The starting design is an antibody Fv that sits against the helices and an adjoining loop of CopZ, a copper chaperone from Lactobacillales.

Target sequence: MKETFTVNRMTCKHCAARVEEGINTLEGIQKVKVNLKKNQATVKFDESTVDLETIKNKVKETGYEVEV

Starting design: VH: QVQLQQSGPRLVRPSQTLSLTCAISGDSVGSEFAGWSWIRQSPSRGLEWLGRTVYKGIWLNDYAVSVKSRITVNPDTSRNQFTLQLNSVTPEDTALYYCARNFNDDEGMSEALHYWGQGTLVTVSS VL: QSALTQPASVSGSPGQSITISCTGTSSDVLALKFVSWYQQHPDKAPKVLLYEASKRASGVSSRFSGSKSGNTASLTISGLQAEDQADYHCSSVIGGDSLVFGGGTKLTVL

Co-folded model of the target and the binder:
Amino acid sequence: MKETFTVNRMTCKHCAARVEEGINTLEGIQKVKVNLKKNQATVKFDESTVDLETIKNKVKETGYEVEV
Amino acid sequence: QVQLQQSGPRLVRPSQTLSLTCAISGDSVGSEFAGWSWIRQSPSRGLEWLGRTVYKGIWLNDYAVSVKSRITVNPDTSRNQFTLQLNSVTPEDTALYYCARNFNDDEGMSEALHYWGQGTLVTVSS
Amino acid sequence: QSALTQPASVSGSPGQSITISCTGTSSDVLALKFVSWYQQHPDKAPKVLLYEASKRASGVSSRFSGSKSGNTASLTISGLQAEDQADYHCSSVIGGDSLVFGGGTKLTVL
């Protein structure tokens, strides 16, 4: 499954890297790409293992705001 | 060409507020992906990043833990500048103060500081 | 006490290569990916040489190169020249979005 969602408060490339690293700690993540200029994260994942809400919560734990 | 010009007093008394200004030319303080930082340098602590303001739809501020309770960095869009306020100074705040801006590459804002002001030596003494 | 440790001094002769290390406590897995290196001549502001461990800033000579291994980032200066005599600082982003600097390294060209 592939989903794109808004991530706010990312100001620099280090911010984007922390979001990617945080998401990649979850089981079931196949690919993550953060677009810093568009304030977006795109995640490919196995929906039988992890859901979008869990992914979004991980981003919030990393310190950033998430919109739908 | 971005240029940063610093101004402010060079002598401040203990317990007072240190205030410095960094005037910007060649860019806008409110440009997206422009981080506006204050750094100081002393023989005892070397280079020490103090804080940053950056506009990303709202103003986002980050401060070093060591000064977090005493520092404010304020952008001023009407004058195209940003300021440092450091409250309750002691002689340990004596340092050479710099303002600085990040640069961007084709992937976005780097945390690295490319543009620096000329430096202002501030002495905190009675 | 900085979270990034540099040697206090290094020296080399003209034409040689030298390496300056920057070592951190790596509880943040990204710390060494975002290492920057600055050159500072006396009475001047620092000038960024490298960012993201190995990327050269615009206008910086290819004599300056960077690498990382384990918890150590390294700045290498090849073809050492007299004007390379300066202080060198590493920095990284530690604990979220805080920028920190190493203690600095004085390079002497003999």
């Amino acid at each position: 499954m592939k989903e794109t969602f808004t991530v706010n408060r990312m100001t620099c490339k280090h911010c984007a890297a922390r979001v990617e690293e945080g998401i990649n700690t979850l089981e079931g993540i196949q690919k993550v790409k953060v677009n810093l200029k568009k304030n977006q994260a795109t995640v490919k994942f196995d929906e039988s293992t992890v859901d979008l809400e869990t992914i979004k919560n991980k981003v919030k734990e990393t310190g950033y705001e998430v919109e739908v | 060409q971005v240029q940063l010009q610093q101004s402010g007093p060079r002598l401040v008394r203990p317990s007072q507020t240190l205030s410095l200004t960094c005037a910007i030319s060649g860019d806008s303080v409110g440009s997206e992906f422009a981080g506006w930082s204050w750094i100081r340098q002393s023989p005892s602590r070397g280079l020490e990043w103090l804080g940053r303001t950056v506009y990303k739809g709202i103003w986002l501020n980050d401060y070093a833990v060591s000064v977090k309770s005493r520092i404010t960095v304020n952008p001023d869009t009407s004058r195209n500048q940003f300021t440092l306020q450091l409250n309750s100074v002691t002689p340990e705040d004596t340092a050479l103060y710099y303002c600085a801006r990040n640069f961007n590459d084709d992937e976005g804002m780097s945390e690295a500081l490319h543009y620096w002001g000329q430096g202002t030596l501030v002495t905190v003494s009675s | 006490q900085s979270a990034l440790t540099q040697p206090a001094s290094v020296s080399g002769s003209p034409g040689q290569s030298i390496t300056i290390s920057c070592t951190g406590t790596s509880s943040d897995v990204l710390a060494l990916k975002f290492v920057s290196w600055y050159q500072q001549h006396p009475d001047k502001a620092p000038k960024v040489l490298l960012y993201e461990a190995s990327k050269r800033a615009s206008g910086v000579s290819s004599r300056f190169s960077g690498s990382k291994s384990g918890n150590t980032a390294s700045l290498t200066i090849s073809g050492l020249q007299a004007e390379d005599q300066a202080d060198y600082h590493c920095s990284s982003v530690i604990g979220g979005d805080s920028l920190v600097f190493g203690g600095g390294t004085k390079l002497t060209v003999l």

Binder residues are marked HC (heavy chain) or LC (light chain), unmarked residues belong to the target, and numbering is sequential along each chain. All structures and changes in binding described here are predictions, not measurements.

The heavy chain covers the target loop from R9 to C12 and reaches K37 and N39. The light chain lies along the helix bearing H14, A17, R18 and E21. The two meet at K13, which forms salt bridges with HC D105 and LC E52.

## Variant 1: LC E52A

Problem: Does the LC E52A variant hold onto the target as well as the starting design?

Solution: No, it is predicted to hold on less well. The CDR-L2 glutamate rests against K13 and pairs with its positive charge. Alanine is too short and uncharged to do either, which probably explains the loss.

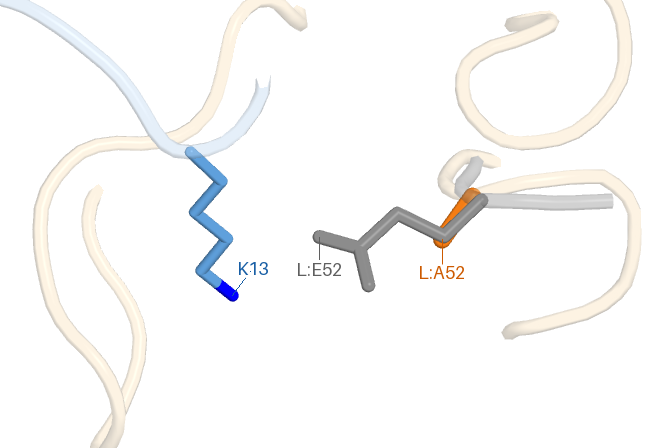
LC E52A beside K13, with the old side chain gray, the new one orange and target residues blue. Here and below, any dashes link polar atoms that lie close in one sampled model; a bond that most other predictions lack is treated as absent in the text.

## Variant 2: LC F34Y

Problem: Which binds more strongly, LC F34Y or the starting design?

Solution: Neither; they look equivalent in the prediction. Both rings lie against K13, H14 and A17 from CDR-L1, and tyrosine's hydroxyl seems to add little. HC L60 also picks up T11, without evident benefit.

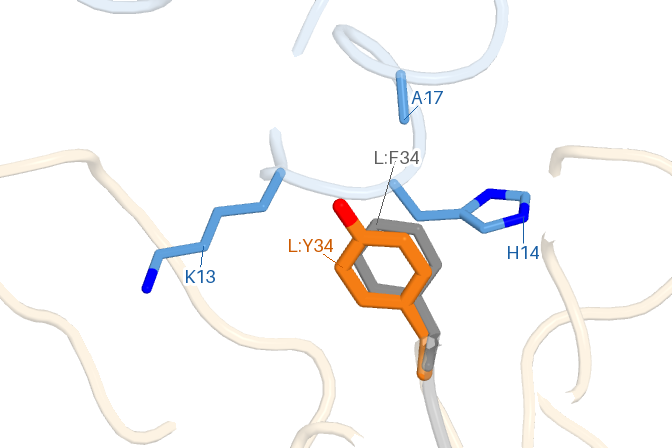
LC F34Y with target residues K13, H14 and A17.

## Variant 3: HC M109H

Problem: Is HC M109H harmful or helpful?

Solution: Neither, according to the prediction. Histidine gives up methionine's packing against T11 and C12, while HC F33 gains contact with T11. The backbone hydrogen bond from this CDR-H3 position to K13 survives and may matter more than the side chain.

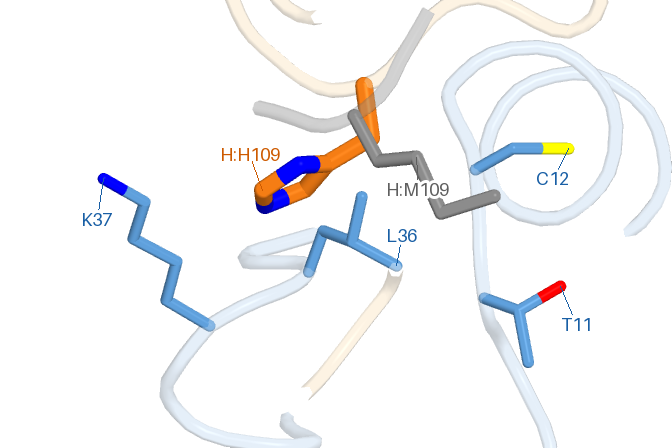
HC M109H with T11, C12, L36 and K37.

## Variant 4: HC F33L, V54I and M109S

Problem: Is the interaction likely to be reinforced by HC F33L, HC V54I and HC M109S?

Solution: No, it is predicted to be undermined. Originally, HC F33 touches K37, HC V54 touches T11, and HC M109 covers T11 and C12. The variant cannot be placed reliably on the target, so its contacts offer no explanation and no single substitution takes the blame.

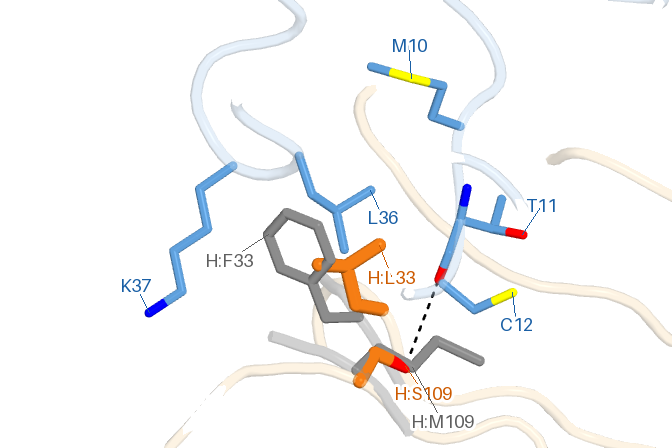
HC M109S and HC F33L with M10, T11, C12, L36 and K37.

## Variant 5: HC D105Q and LC K55R

Problem: Which way does affinity move with HC D105Q and LC K55R?

Solution: Nowhere; predicted affinity stays put. Glutamine loses aspartate's salt bridge and only grazes K13, while arginine keeps a positive charge near that same lysine. This bridge seems more dispensable than the one from LC E52, though the paired substitutions could mask each other.

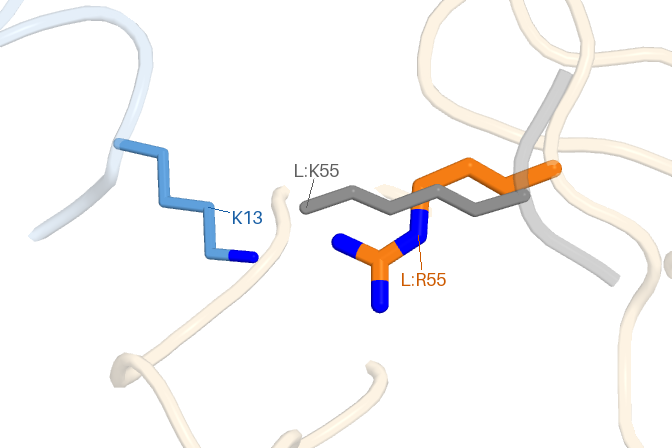
LC K55R beside target K13.

## Variant 6: HC G30S and M109Y

Problem: With HC G30S and HC M109Y, does the binder still hold on as well?

Solution: Yes, it is expected to hold just as well. HC position 30 makes no lasting contact either way. Tyrosine behaves like the earlier histidine: packing against T11 and C12 goes, the backbone bond to K13 stays, and HC F33 reaches T11, perhaps compensating.

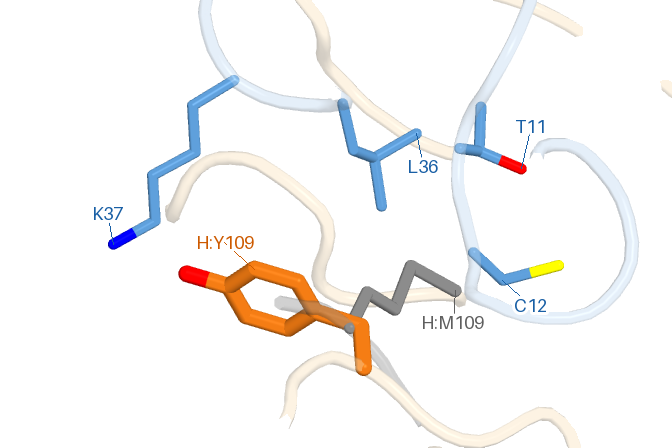
HC M109Y with T11, C12, L36 and K37.

## Variant 7: HC K56L and LC F34N

Problem: Rank HC K56L plus LC F34N against the starting design: which binds more strongly?

Solution: The starting design, by a wide predicted margin. Its HC K56 donates hydrogen bonds to N39 and the M10 backbone, which a leucine side chain cannot do. Asparagine removes the ring lying against K13, H14 and A17. Either loss could matter, but the variant's placement is too uncertain to show what replaces those contacts.

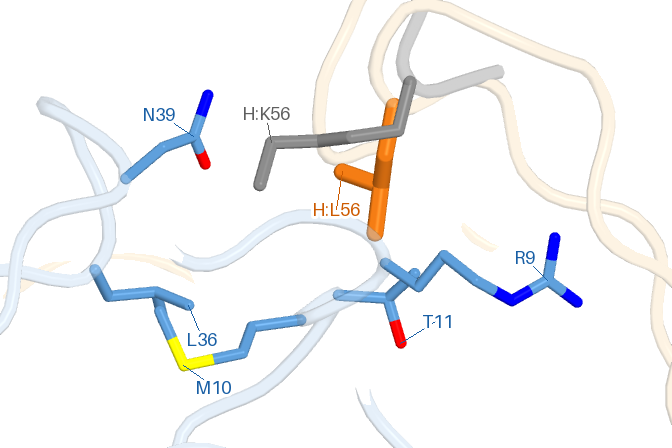
HC K56L, laid onto the earlier design's pose, with R9, M10, T11, L36 and N39.

## Variant 8: HC F33M

Problem: Does HC F33M help or harm?

Solution: It helps predicted binding. Phenylalanine at this CDR-H1 position leans on K37, whereas methionine settles against T11 and L36, perhaps because a flexible chain fits between them better than a rigid ring. Elsewhere, HC L60 gains T11 and HC D106 forms a backbone hydrogen bond with K37, although LC E52 loses its packing against K13. This becomes the best design so far, and HC F33M is the first substitution carried forward.

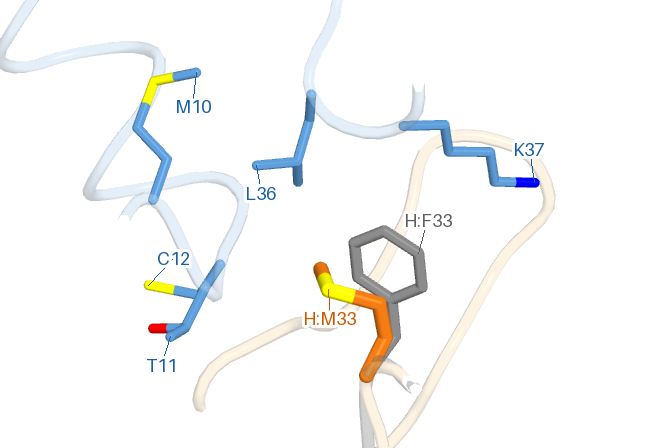
HC F33M with M10, T11, C12, L36 and K37.

## Variant 9: HC E111T, LC L30W and LC V93L

Problem: Are HC E111T, LC L30W and LC V93L likely to reinforce the interaction?

Solution: No, they are predicted to undermine it relative to the best design so far. Tryptophan keeps leucine's helix contacts and adds a hydrogen bond to E21, and LC L93 still meets H14. However, threonine only brushes C12 and H14, where glutamate packed against C12. HC E107 also loses packing against K13, and LC G96 its backbone hydrogen bond to H14. Together these losses may outweigh the new bond.

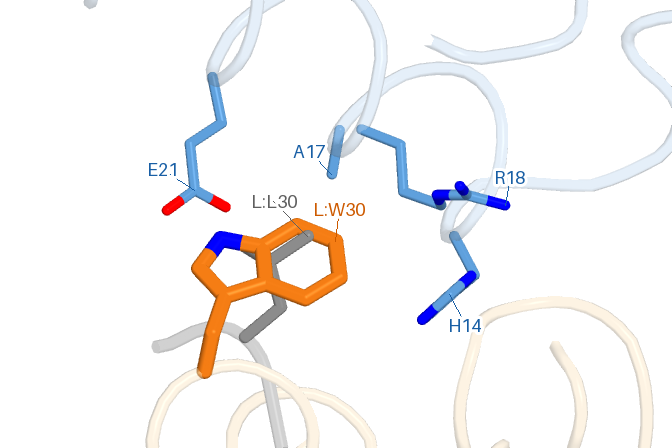
LC L30W with H14, A17, R18 and E21.

## Variant 10: HC L60F and LC V93N

Problem: In which direction do HC L60F and LC V93N move affinity?

Solution: Upward, in the prediction. Both positions keep their partners: R9 and T11 for HC F60, and H14 for LC N93. Packing is actually lost between HC E107 and K13 and between LC L30 and H14, so the contacts do not explain the gain. An aromatic face may suit the flat charged group of R9, but that effect is not isolated. Both substitutions are carried forward.

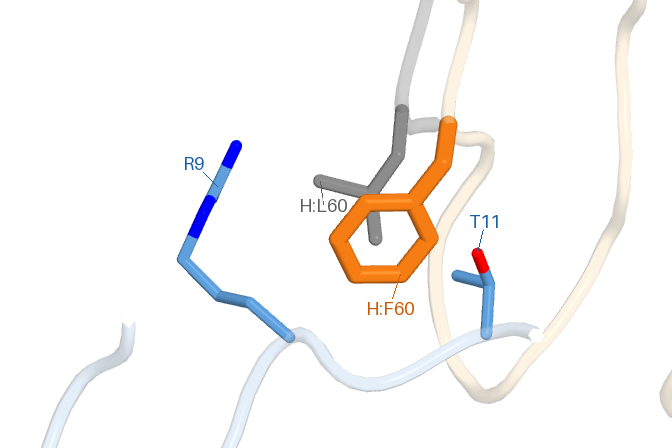
HC L60F with target R9 and T11.

## Variant 11: HC E32D, HC S110T and LC N93V

Problem: Does a variant with HC E32D, HC S110T and LC N93V hold on as well as the best design so far?

Solution: Yes, and it is predicted to hold even better. Little changes locally: HC position 32 has no stable contact, HC position 110 still skims K13, and the restored valine meets H14 as asparagine did. Both HC E107 and LC E52 regain packing against K13, suggesting an indirect improvement in fit. All three substitutions are kept, with the credit unresolved.

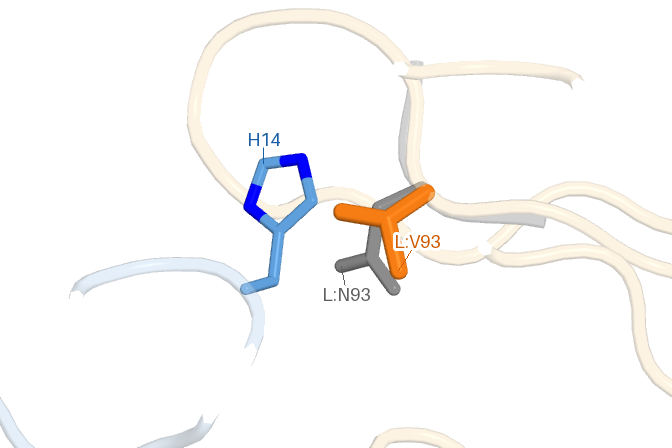
LC N93V beside target H14.

## Variant 12: HC D105W and G108E

Problem: Which binds more strongly, HC D105W plus HC G108E or the best design so far?

Solution: The best design so far is predicted to bind far more strongly. Tryptophan loses aspartate's packing and salt bridge with K13, and glutamate presses against K13 and L36, which glycine only grazed. HC E107 switches its salt bridge from K13 to K37, and both it and LC E52 stop packing against K13. Since losing the HC D105 bridge was tolerated earlier, this wider rearrangement is the likelier cause.

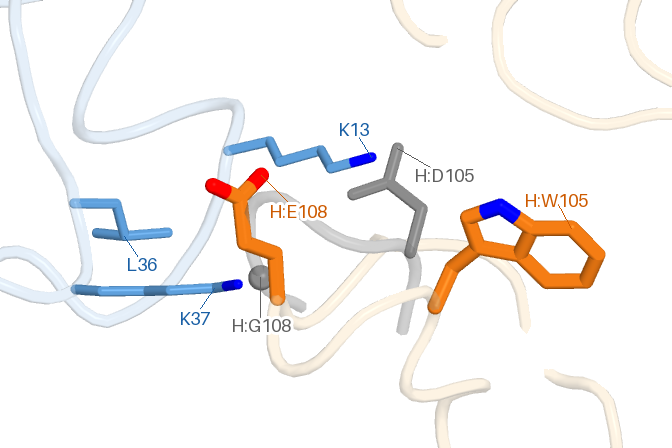
HC G108E and HC D105W with K13, L36 and K37.

## Variant 13: HC F60T, LC L30Q and LC K55S

Problem: Is combining HC F60T, LC L30Q and LC K55S harmful or helpful?

Solution: Very harmful to predicted binding. Threonine keeps T11 but loses R9. Glutamine touches only E21, where leucine also covered H14, A17 and R18. Serine removes a like charge near K13, but any relief seems overwhelmed by the lost packing.

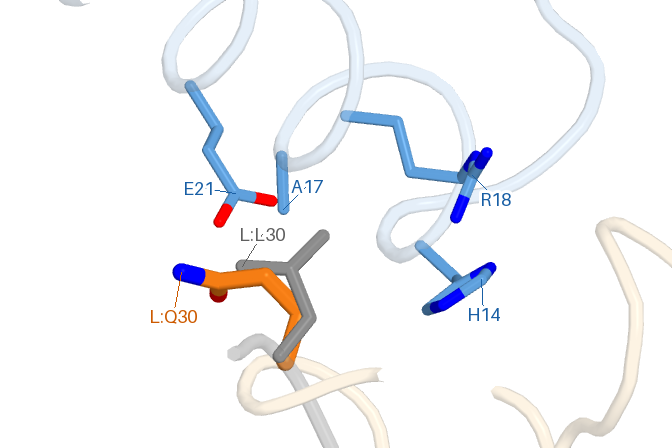
LC L30Q with H14, A17, R18 and E21.

## Variant 14: LC L30R and K55Y

Problem: Is the interaction likely to be reinforced by LC L30R and LC K55Y?

Solution: No, it is expected to weaken. Arginine gains a salt bridge with E21 but gives up packing against H14, A17 and R18, and brings its charge close to the positive R18. Tyrosine removes the charge near K13 without finding a partner, and LC E52 loses packing there. One new bridge may be a poor trade for broad nonpolar contact.

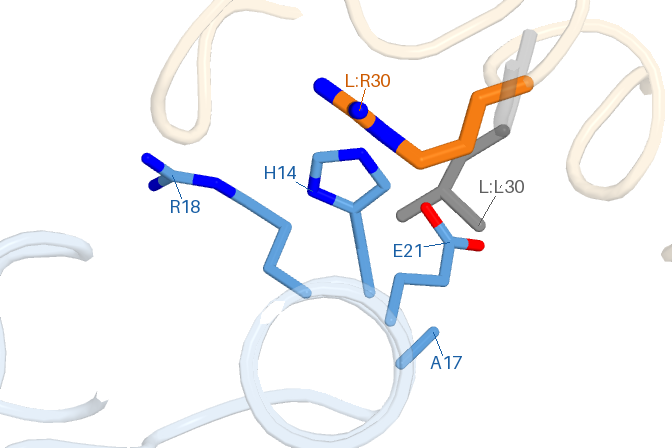
LC L30R with H14, A17, R18 and E21.

## Variant 15: LC F34T

Problem: Where does affinity go with LC F34T?

Solution: Downward, as modelled. Phenylalanine spans K13, H14 and A17, while the smaller threonine reaches only H14, and LC E52 no longer packs against K13. With tyrosine tolerated earlier, this position appears to need the breadth of a ring.

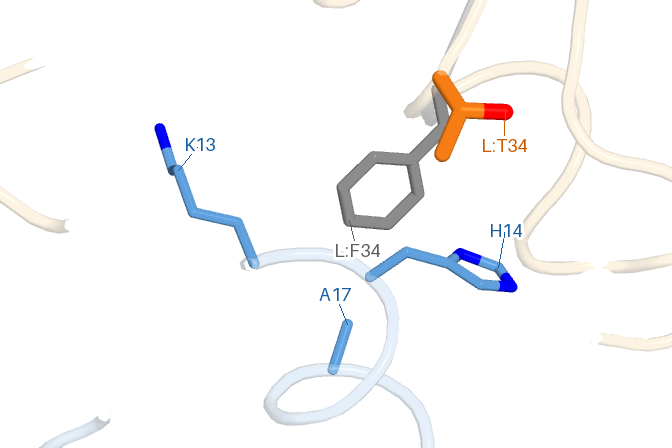
LC F34T with K13, H14 and A17.

## Variant 16: LC L30F, F34W and E52D

Problem: Does the binder hold on as well with LC L30F, LC F34W and LC E52D?

Solution: No, its predicted hold is far weaker. Both enlarged side chains keep their helix partners, and aspartate retains the K13 salt bridge but loses glutamate's packing. These contacts hardly explain so large a drop. Crowding by the two rings is possible, as is a poorer fit from the shorter acid.

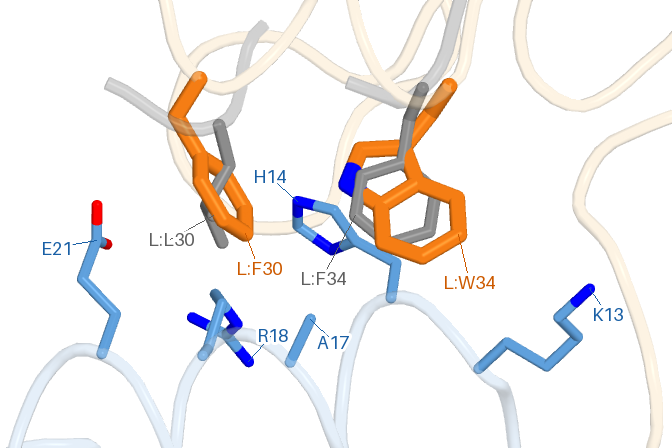
LC L30F and LC F34W with K13, H14, A17, R18 and E21.

## What the predictions favor

The best design overall is variant 11: VH: QVQLQQSGPRLVRPSQTLSLTCAISGDSVGSDMAGWSWIRQSPSRGLEWLGRTVYKGIWFNDYAVSVKSRITVNPDTSRNQFTLQLNSVTPEDTALYYCARNFNDDEGMTEALHYWGQGTLVTVSS VL: QSALTQPASVSGSPGQSITISCTGTSSDVLALKFVSWYQQHPDKAPKVLLYEASKRASGVSSRFSGSKSGNTASLTISGLQAEDQADYHCSSVIGGDSLVFGGGTKLTVL

It differs from the start by HC E32D, F33M, L60F and S110T, with LC position 93 back at valine. It is predicted to bind far better than the starting design, with moderate confidence in the modelled interface.

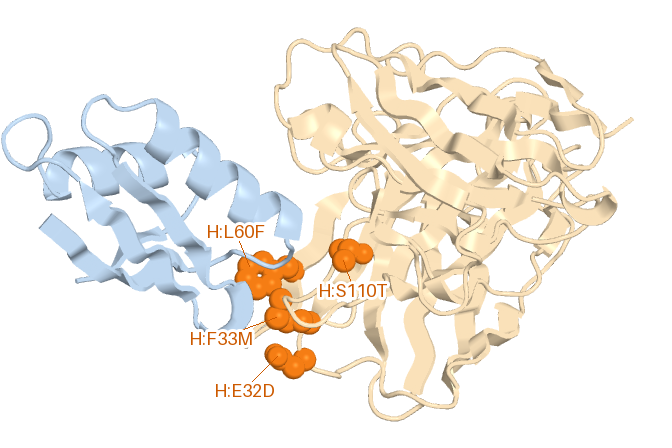
The final complex, with the target pale blue, the binder pale orange and side chains that differ from the start as orange spheres.

Around K13, the predictions favor acidic side chains that pack against the lysine as well as pair with it. LC E52 has the clearest support, joined by HC E107 and the apparently more replaceable HC D105. Along the helix, they favor leucine at LC 30 and phenylalanine or tyrosine at LC 34, with LC D28 pairing with R18 and LC V93 meeting H14.

On the heavy-chain side, they favor flexible methionine at HC 33 against L36. With less direct evidence, they also favor phenylalanine at HC 60 over R9 and T11, and a hydrogen-bonding lysine at HC 56. HC 109 holds K13 through its backbone and accepts methionine, histidine or tyrosine.

The predictions argue against removing the acid at LC 52 or shrinking LC 34. The combined substitutions also suggest avoiding polar or bulkier residues at LC 30, and added bulk at HC 105 and 108 that could draw the acidic cluster away from K13.